The starting design is a nanobody that sits across a helix and the neighbouring strands of a ketosteroid isomerase-like protein from Actinomycetes. None of these binders has been made or assayed, and all structures and binding effects are predictions.

Target: MNRATEALFERYHAAWVGHDPDAIAGMHSVGSVFHVHTGQEPAHGREAIRQSAAHVFELVPDLGFEPVSLRVGEDYWVAEWKMTGTTSAGVPVEIDLVDVVSVEDGLVAGKQSYVDGAAMRAAMGG

Starting nanobody: EVQLLESGGGEVQPGGSLRLSCAASGFTFSKYAMSWYRQAPGKQREWVSTILGGGATFYAESVKGRFTISRDNAKNTLYLQMSSLRAEDTAVYYCATQPTGGSFFRTGLGVAYWGQGTLVTVKP

Here is the predicted structure of the unmutated complex.
């Protein structure tokens, strides 16, 4: 029964939907890592993670997530999304991604986001 | 042994509202994510909405802001409140349980149990 991890997922996702970088960072452990696999370096620790989330919300002010699948284990989840929105430059965002998230002591210990690179370049690279 | 019994379908004018119910039995309702799917004539079944055991909700983009999924774990009942109905919402609506440990929103892959469906008709 993975209720604690599912409860964390629910709070964590709500923080992303609410565009709340402080809440997001507060749910990460002190040594947590957030890595979006687009050639960028990982964000290490709560402050870097807060800054990374804040920057995403600046780029895509109406950022949202269409769910594709969710698997919740005892100390992890894997979530597939279609990331949606419009960039501040008016470019539509429609990007498939998967998050692989590890959980330790009730906090997010790591989040690996693997994305459709072609779609990312089309939306952000211009 | 597992039963999912939908009700509340019917005819409605465009812009109208309906509330669907799904009575569940034969399993521990609160442990499972529950979903609504729909199938319009001649079309593939599509995902509408999912609610997790803890109450988090997800919606297909086509219904977001118009439909509200909810559950009453004490009554083993899943609900779908539909408002601002449009002709394209006409379909048979199915209640579904998601598999233990996973929810496969768009595809319905691994859905453990399906209801019989209830028809919603939105007049042109």
């Amino acid at each position: 029964m993975n209720r604690a991890t599912e409860a964390l997922f629910e709070r964590y996702h709500a923080a992303w939907v609410g565009h709340d970088p402080d809440a997001i960072a507060g749910m990460h452990s002190v040594g947590s890592v957030f890595h979006v696999h687009t050639g960028q370096e990982p964000a290490h620790g709560r402050e870097a993670i807060r800054q990374s989330a804040a920057h995403v919300f600046e780029l895509v002010p109406d950022l949202g997530f269409e769910p594709v699948s969710l698997r919740v284990g005892e100390d992890y989840w894997v979530a597939e999304w279609k990331m949606t929105g419009t960039t501040s430059a008016g470019v539509p965002v429609e990007i498939d991604l998967v998050d692989v998230v590890s959980v330790e002591d009730g906090l997010v210990a790591g989040k690996q986001s693997y994305v459709d690179g072609a779609a990312m370049r089309a939306a952000m690279g211009g | 042994e597992v039963q999912l019994l939908e009700s509340g379908g019917g005819e409605v004018q465009p812009g109208g509202s309906l509330r669907l119910s799904c009575a569940a039995s034969g399993f521990t309702f609160s442990k499972y994510a529950m979903s609504w799917y729909r199938q319009a004539p001649g079309k593939q079944r599509e995902w509408v909405s999912t609610i997790l055991g803890g109450g988090a909700t997800f919606y297909a983009e086509s219904v977001k802001g118009r439909f509200t999924i909810s559950r009453d774990n004490a009554k083993n009942t899943l609900y779908l409140q539909m408002s601002s109905l449009r002709a394209e919402d006409t379909a048979v609506y199915y209640c579904a349980t998601q598999p233990t440990g996973g929810s496969f929103f768009r595809t319905g892959l691994g859905v453990a149990y399906w209801g019989q469906g209830t028809l919603v008709t939105v007049k042109p």

Residues are numbered sequentially along each chain, not by an antibody scheme. In the binder's CDR2 loop, Leu52, Ala56 and Phe58 rest on the target helix that carries Glu6, Phe9, Glu10 and His13. CDR3 follows the target strand from Pro67 to Arg71, pairing with its backbone through binder Ser103 and Phe105. In the framework, Trp47 touches target Pro67, and Glu61 lies near the similarly charged target Glu66.

## Round 1: Gly54, Gly101 and Ser103

The binder changes Gly54 to Asn, Gly101 to Met and Ser103 to Tyr. Gly54 grazes target Glu6 and Glu10, Gly101 grazes Arg71, and Ser103 shares a backbone hydrogen bond with Leu70. Computed binding falls steeply, so the start remains the incumbent, the best design so far. The variant has no reliable pose. Larger side chains may crowd the loops, but no single substitution can be blamed.

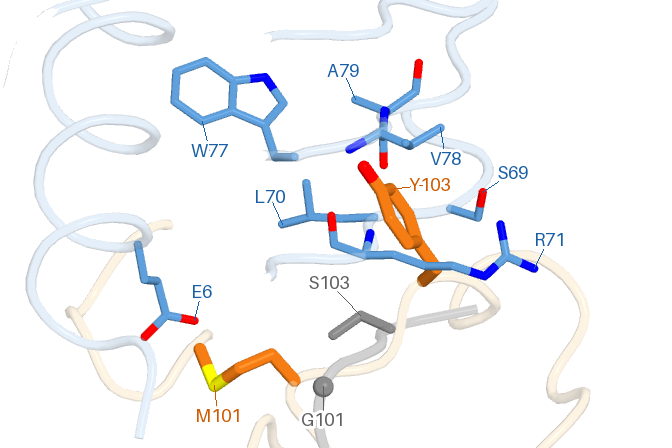
Ser103 to Tyr and Gly101 to Met on the earlier pose near target Leu70 and Arg71, with old side chains gray, new ones orange and target residues blue. Throughout, dashed lines are the polar contacts of just the one model drawn; a bond that most other predictions lack is treated as absent in the text.

## Round 2: Arg106

Binder Arg106, which leans on target Val68 near the equally positive Lys82, becomes Met. The substitution is predicted to be tolerated, without gain, and is not kept. Met106 still touches Val68 and adds a backbone hydrogen bond to it, so relieving the charge repulsion seems to matter little.

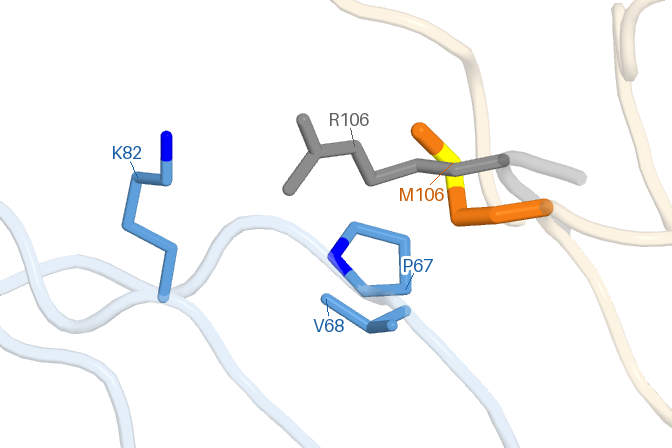
Arg106 to Met beside target Pro67, Val68 and Lys82.

## Round 3: Gly54

Gly54 to Tyr puts a ring where the binder only brushes target Glu6 and Glu10. The variant underperforms in silico and is dropped. Its placement is uncertain, but this turn may need glycine's small size or backbone freedom.

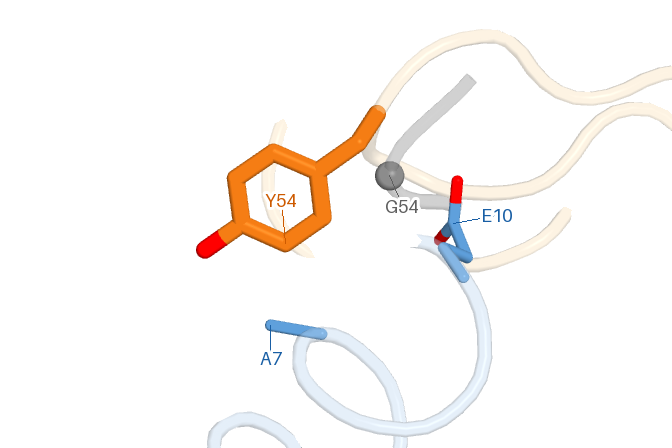
Gly54 to Tyr near target Ala7 and Glu10.

## Round 4: Leu52

Binder Leu52, nestled among target Glu6, Phe9, Glu10 and Leu70, becomes Arg. This is predicted to be severely damaging, and the incumbent stays. No dependable pose emerges. Although the nearby glutamates could attract a positive charge, the spot beside Phe9 probably requires a nonpolar group of leucine's shape.

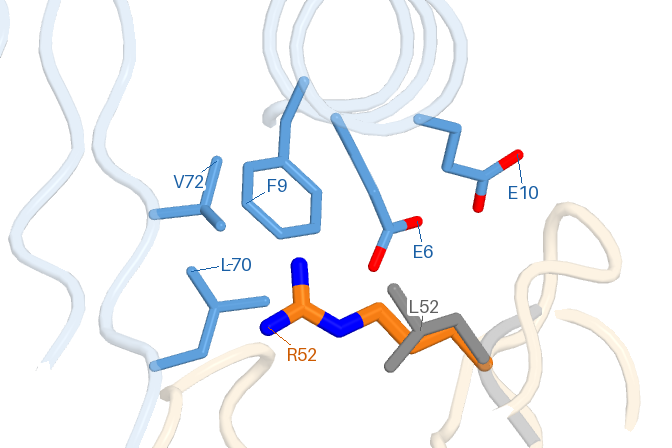
Leu52 to Arg, overlaid on the earlier pose among target Glu6, Phe9, Glu10 and Leu70.

## Round 5: Leu52, Ala56 and Phe58

CDR2 changes Leu52 to His, Ala56 to Tyr and Phe58 to Trp. Leu52 and Ala56 both lie against target Glu10, while Phe58 meets Phe9, His13, Pro67 and Trp81. Computed binding goes down sharply, and all three are discarded. With no trustworthy pose, overfilling a snug surface is only a plausible explanation.

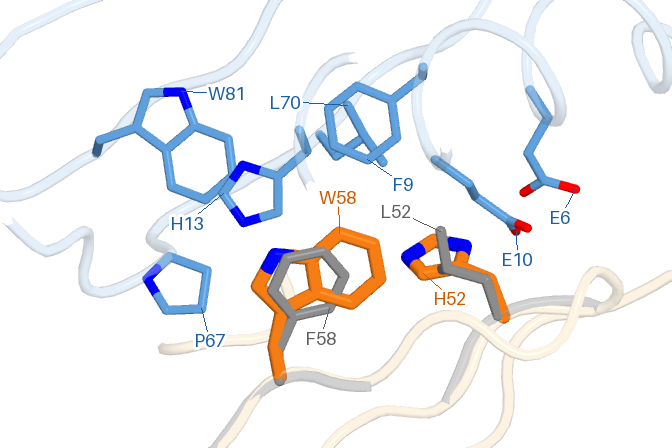
Phe58 to Trp and Leu52 to His on the earlier pose, near target Phe9, His13 and Trp81.

## Round 6: Gly54 and Gly101

Gly54 to Asn and Gly101 to Leu replace binder residues that skim the target's helix glutamates and Arg71, respectively. The pair is predicted to diminish binding greatly and is set aside. The variant cannot be placed reliably. As in round 1, either glycine could be supplying needed room or flexibility.

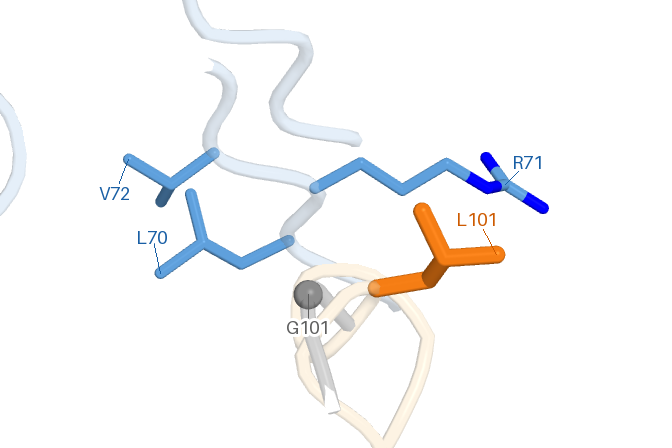
Gly101 to Leu, overlaid on the earlier pose beside target Leu70, Arg71 and Val72.

## Round 7: Gly54

Binder Gly54, at the edge of target Glu6 and Glu10, now becomes Gln. Computed binding goes down, and glycine stays. The pose is again unclear. A flexible polar side chain loses just as an aromatic one does, suggesting that the turn accepts little added bulk.

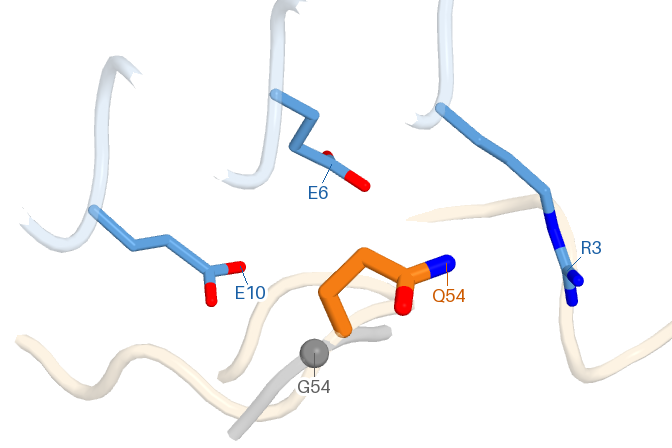
Gly54 to Gln near target Arg3, Glu6 and Glu10.

## Round 8: Ala56, Phe58 and Ser103

The binder changes Ala56 to His, Phe58 to Ile and Ser103 to Ile. Ala56 touches target Glu10, Phe58 fills the patch around Phe9 and Trp81, and Ser103 bonds to the Leu70 backbone. The combination underperforms in silico and is not kept. There is no firm pose to inspect, though losing the aromatic ring or crowding Glu10 could contribute.

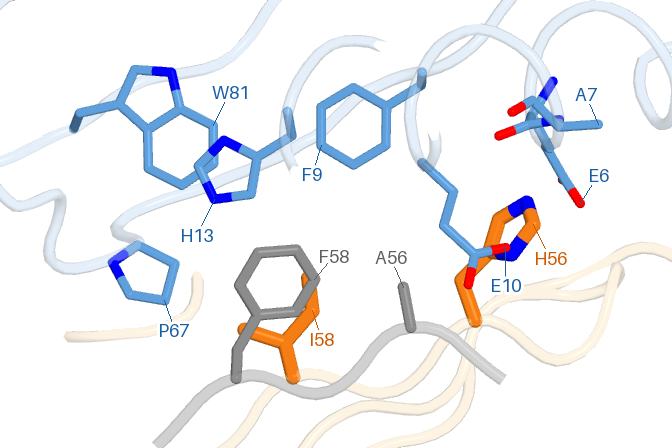
Phe58 to Ile and Ala56 to His near target Phe9, Glu10, His13 and Trp81.

## Round 9: Lys31 and Gly102

Lys31 to Asp in CDR1 accompanies Gly102 to Tyr in CDR3. Lys31 hardly reaches target Arg3, and Gly102 brushes Leu70 and Arg71. Together they are predicted to boost binding, and the variant becomes the incumbent.

Asp31 forms a salt bridge with Arg3, and Tyr102 lies against Arg71. Binder Arg106 also no longer sits close to target Lys82. Pairing opposite charges and laying a ring along an arginine are both favorable chemistry, but their contributions cannot be separated here.

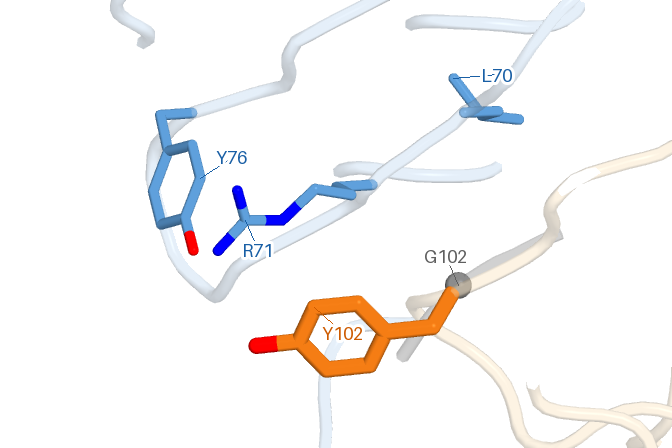
Gly102 to Tyr beside target Leu70, Arg71 and Tyr76.

## Round 10: Leu52, Gly54 and Phe104

Next come Leu52 to Ala, Gly54 to Tyr and Phe104 to Met. In the incumbent, Leu52 presses on target Phe9 and Glu10, the Gly54 backbone hydrogen-bonds to Glu10, and Phe104 touches Ser69. Computed binding drops heavily, so none is retained. No convincing pose forms. Lost leucine packing may compound a Tyr54 substitution that is already unfavorable alone.

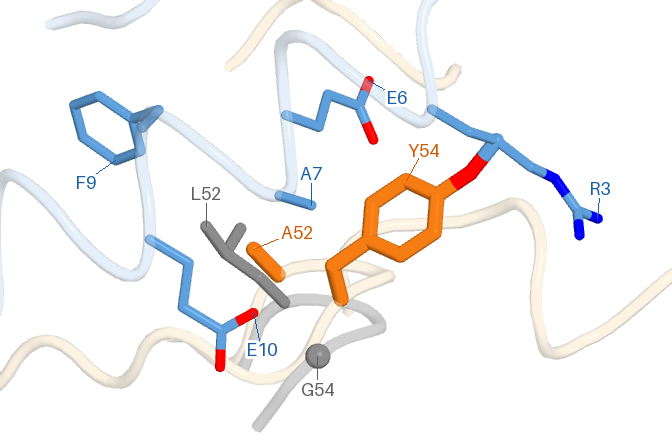
Gly54 to Tyr and Leu52 to Ala facing target Glu6, Phe9 and Glu10.

## Round 11: Gly53 and Pro99

The binder changes Gly53 to Thr and Pro99 to Asp. Gly53 grazes target Glu6 and Glu10, while Pro99 has no lasting target contact. The variant outperforms the incumbent in silico and replaces it. Thr53 hydrogen-bonds to Glu6, a natural match of hydroxyl and carboxylate. Asp99 makes no steady contact, although an effect on loop shape cannot be excluded.

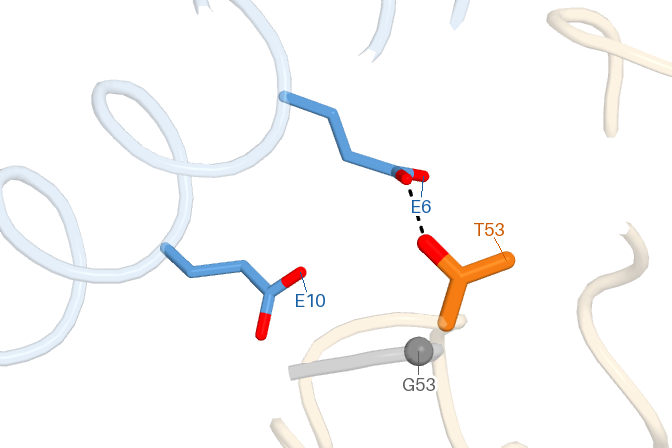
Gly53 to Thr beside target Glu6 and Glu10.

## Round 12: Leu52

Leu52 to Lys alters the binder's contact with target Phe9 and Glu10. It is predicted to diminish binding drastically, and leucine stays. The pose is unresolved. As with arginine, placing a charge in this packed site probably costs more than nearby acids repay.

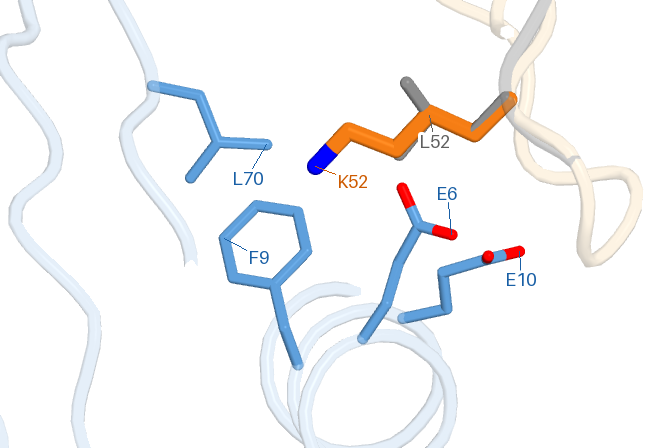
Leu52 to Lys on the earlier pose, among target Glu6, Phe9, Glu10 and Leu70.

## Round 13: Ser103

Binder Ser103, whose backbone pairs with target Leu70, becomes Ile. Computed binding goes up strongly, giving a new incumbent.

Ile103 keeps the same backbone bond, and the new contacts appear at binder Thr100, which touches and hydrogen-bonds to target Glu6 and pairs with the Val72 backbone. Beta-branched isoleucine favors an extended chain and may align CDR3 with the target strand. The same substitution is part of the losing combination in round 8, so a group's outcome need not apply to each member.

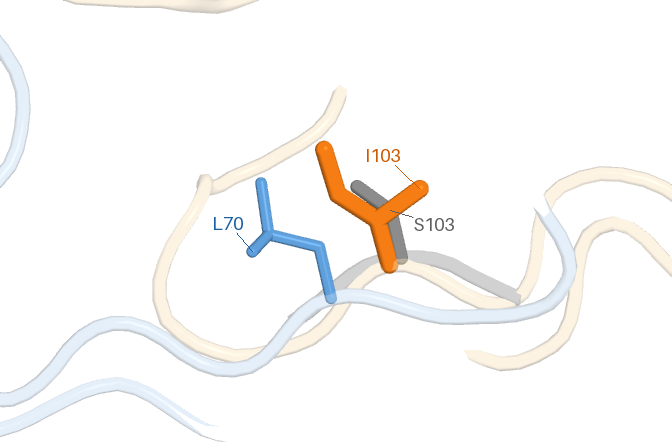
Ser103 to Ile beside target Leu70.

## Round 14: Thr100

Thr100 to Ser removes a methyl group from the binder residue contacting target Glu6 and Val72. Predicted binding is essentially unchanged, and threonine is retained. Ser100 has no persistent target contact, which suggests that the Thr100 contacts alone do not explain the preceding gain.

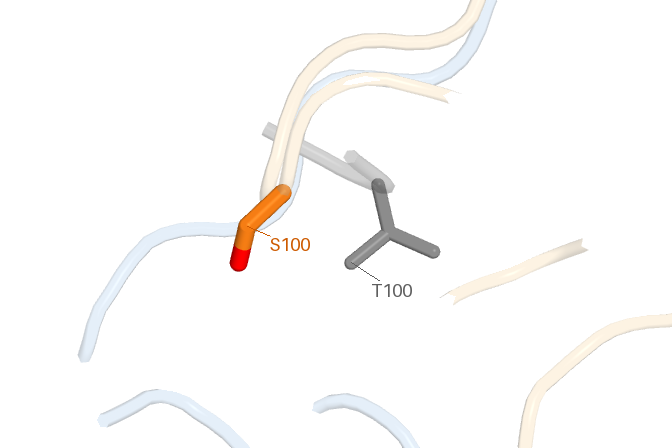
Thr100 to Ser, with the old binder overlaid on the new pose and no target residue near enough to draw.

## Round 15: Asp31 and Leu52

Asp31 to Gln changes the binder's salt-bridge partner for target Arg3, while Leu52 to Val shortens the side chain on Phe9 and Glu10. The variant underperforms badly in silico and is dropped.

Gln31 touches Arg3 without a salt bridge, and Val52 no longer reaches Phe9. Binder Gly55 loses its backbone hydrogen bond to Glu10, and Thr100 lets go of Glu6. The grip on the helix appears to loosen broadly, and either substitution could be responsible.

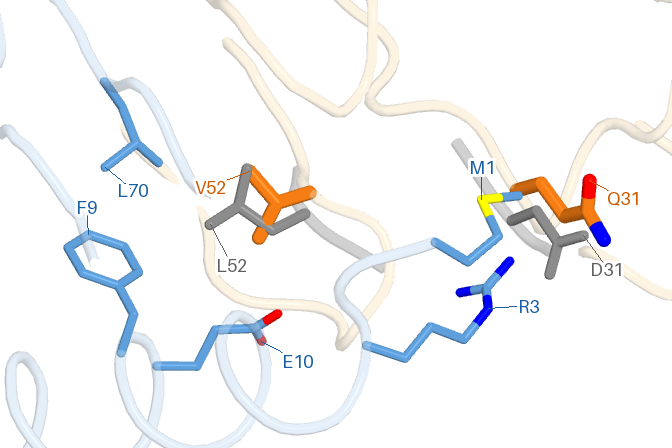
Leu52 to Val and Asp31 to Gln near target Arg3, Phe9 and Glu10.

## Round 16: Asp99, Phe104 and Leu109

CDR3 changes Asp99 to Pro, Phe104 to Asp and Leu109 to Arg. Of these, only Phe104 steadily touches the target, at Ser69 and Arg71. The set is predicted to be advantageous and is carried forward.

Asp104 merely skims target Val68 and Ser69, while Pro99 and Arg109 make no stable contact. Binder Gly101 takes over backbone pairing with Val72 from Thr100, which also leaves Glu6. The loop may settle better along the strand, but the contacts do not clearly explain the gain.

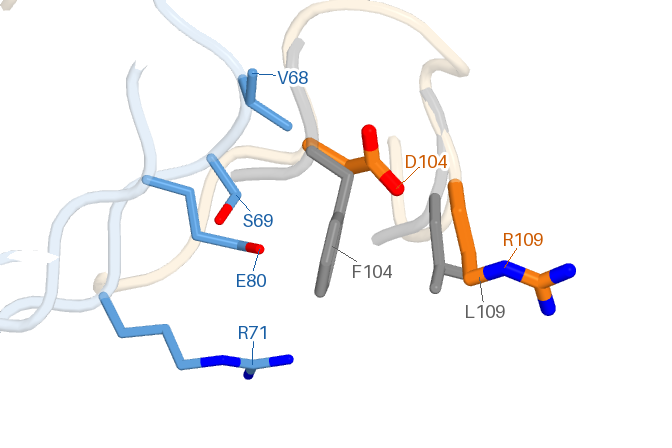
Phe104 to Asp and Leu109 to Arg, with target Val68, Ser69, Arg71 and Glu80.

## Round 17: Gly55 and Tyr102

The binder changes Gly55 to Lys and Tyr102 to Phe. The Gly55 backbone bonds to target Glu10, and Tyr102 rests on Arg71. Computed binding holds level, so the incumbent stands. Both contacts survive, suggesting that position 55 works through its backbone and position 102 through its ring.

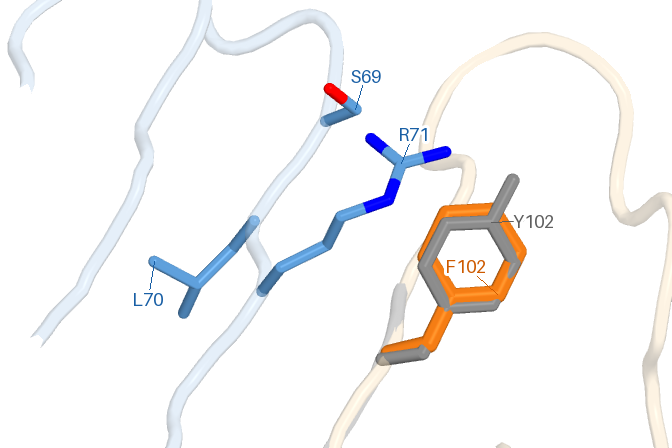
Tyr102 to Phe beside target Ser69, Leu70 and Arg71.

## Round 18: Gly55 and Phe105

Gly55 to Asp is paired with Phe105 to Leu. Binder Gly55 bonds to target Glu10, while Phe105 spans Pro67 through Leu70 and pairs with the Val68 backbone. The change is predicted to be highly damaging and is rejected.

Asp55 loses the bond to Glu10, perhaps through charge repulsion. Leu105 keeps the backbone pairing but covers only Pro67 and Val68. Either loss could matter, and a new salt bridge between binder Arg106 and target Glu80 does not compensate.

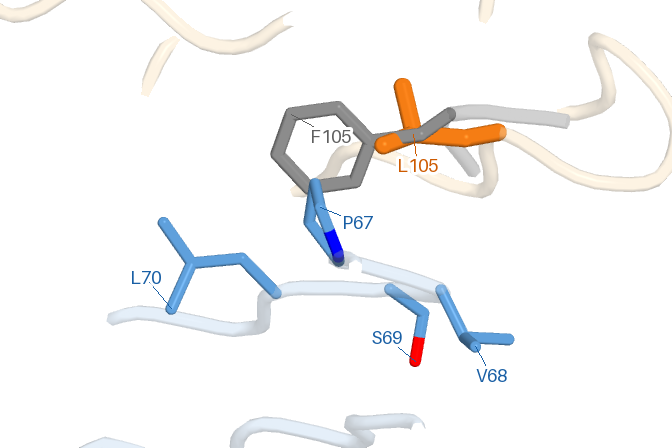
Phe105 to Leu along target Pro67, Val68, Ser69 and Leu70.

## The best design

The round 16 variant ranks highest and far outperforms the start in silico, with a confidently modelled interface. It carries Lys31 to Asp, Gly53 to Thr, Gly102 to Tyr, Ser103 to Ile, Phe104 to Asp and Leu109 to Arg.

Final nanobody: EVQLLESGGGEVQPGGSLRLSCAASGFTFSDYAMSWYRQAPGKQREWVSTILTGGATFYAESVKGRFTISRDNAKNTLYLQMSSLRAEDTAVYYCATQPTGYIDFRTGRGVAYWGQGTLVTVKP

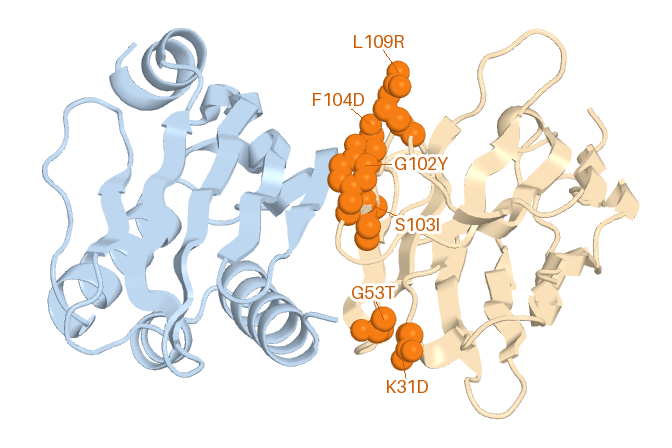
The final complex, with the target pale blue, the binder pale orange and side chains that differ from the start as orange spheres.

## What the target wants

Against the target helix, the predictions favor leucine at binder position 52, packed on Phe9 and Glu10. Arg and Lys fare poorly there, as does every combination containing His, Ala or Val. Binder positions 54 to 56 hold Glu10 through their backbone. Glycine is preferred at 54, while 55 accepts Lys in one pairing and an acid there is suspect. The best design also offers target Arg3 an acidic partner in Asp31 and keeps aromatic Phe58 against Phe9, His13, Pro67 and Trp81. The role of Thr53 is less certain, since its bond to Glu6 is absent from the final interface.

Along the target strand, the predictions favor backbone pairing from binder Gly101, Ile103 and Phe105 to Val72, Leu70 and Val68, with beta-branched Ile103 the clearest single gain. Aromatic rings at binder positions 102 and 105 cover the strand, supported by Trp47 on target Pro67 and a salt bridge from Arg106 to target Glu66. The changes to avoid, by these predictions, are positive charge at binder position 52 and bulk at 54 and, less certainly because they come only in combinations, bulk at 56 or 101 and loss of the ring at 58 or 105.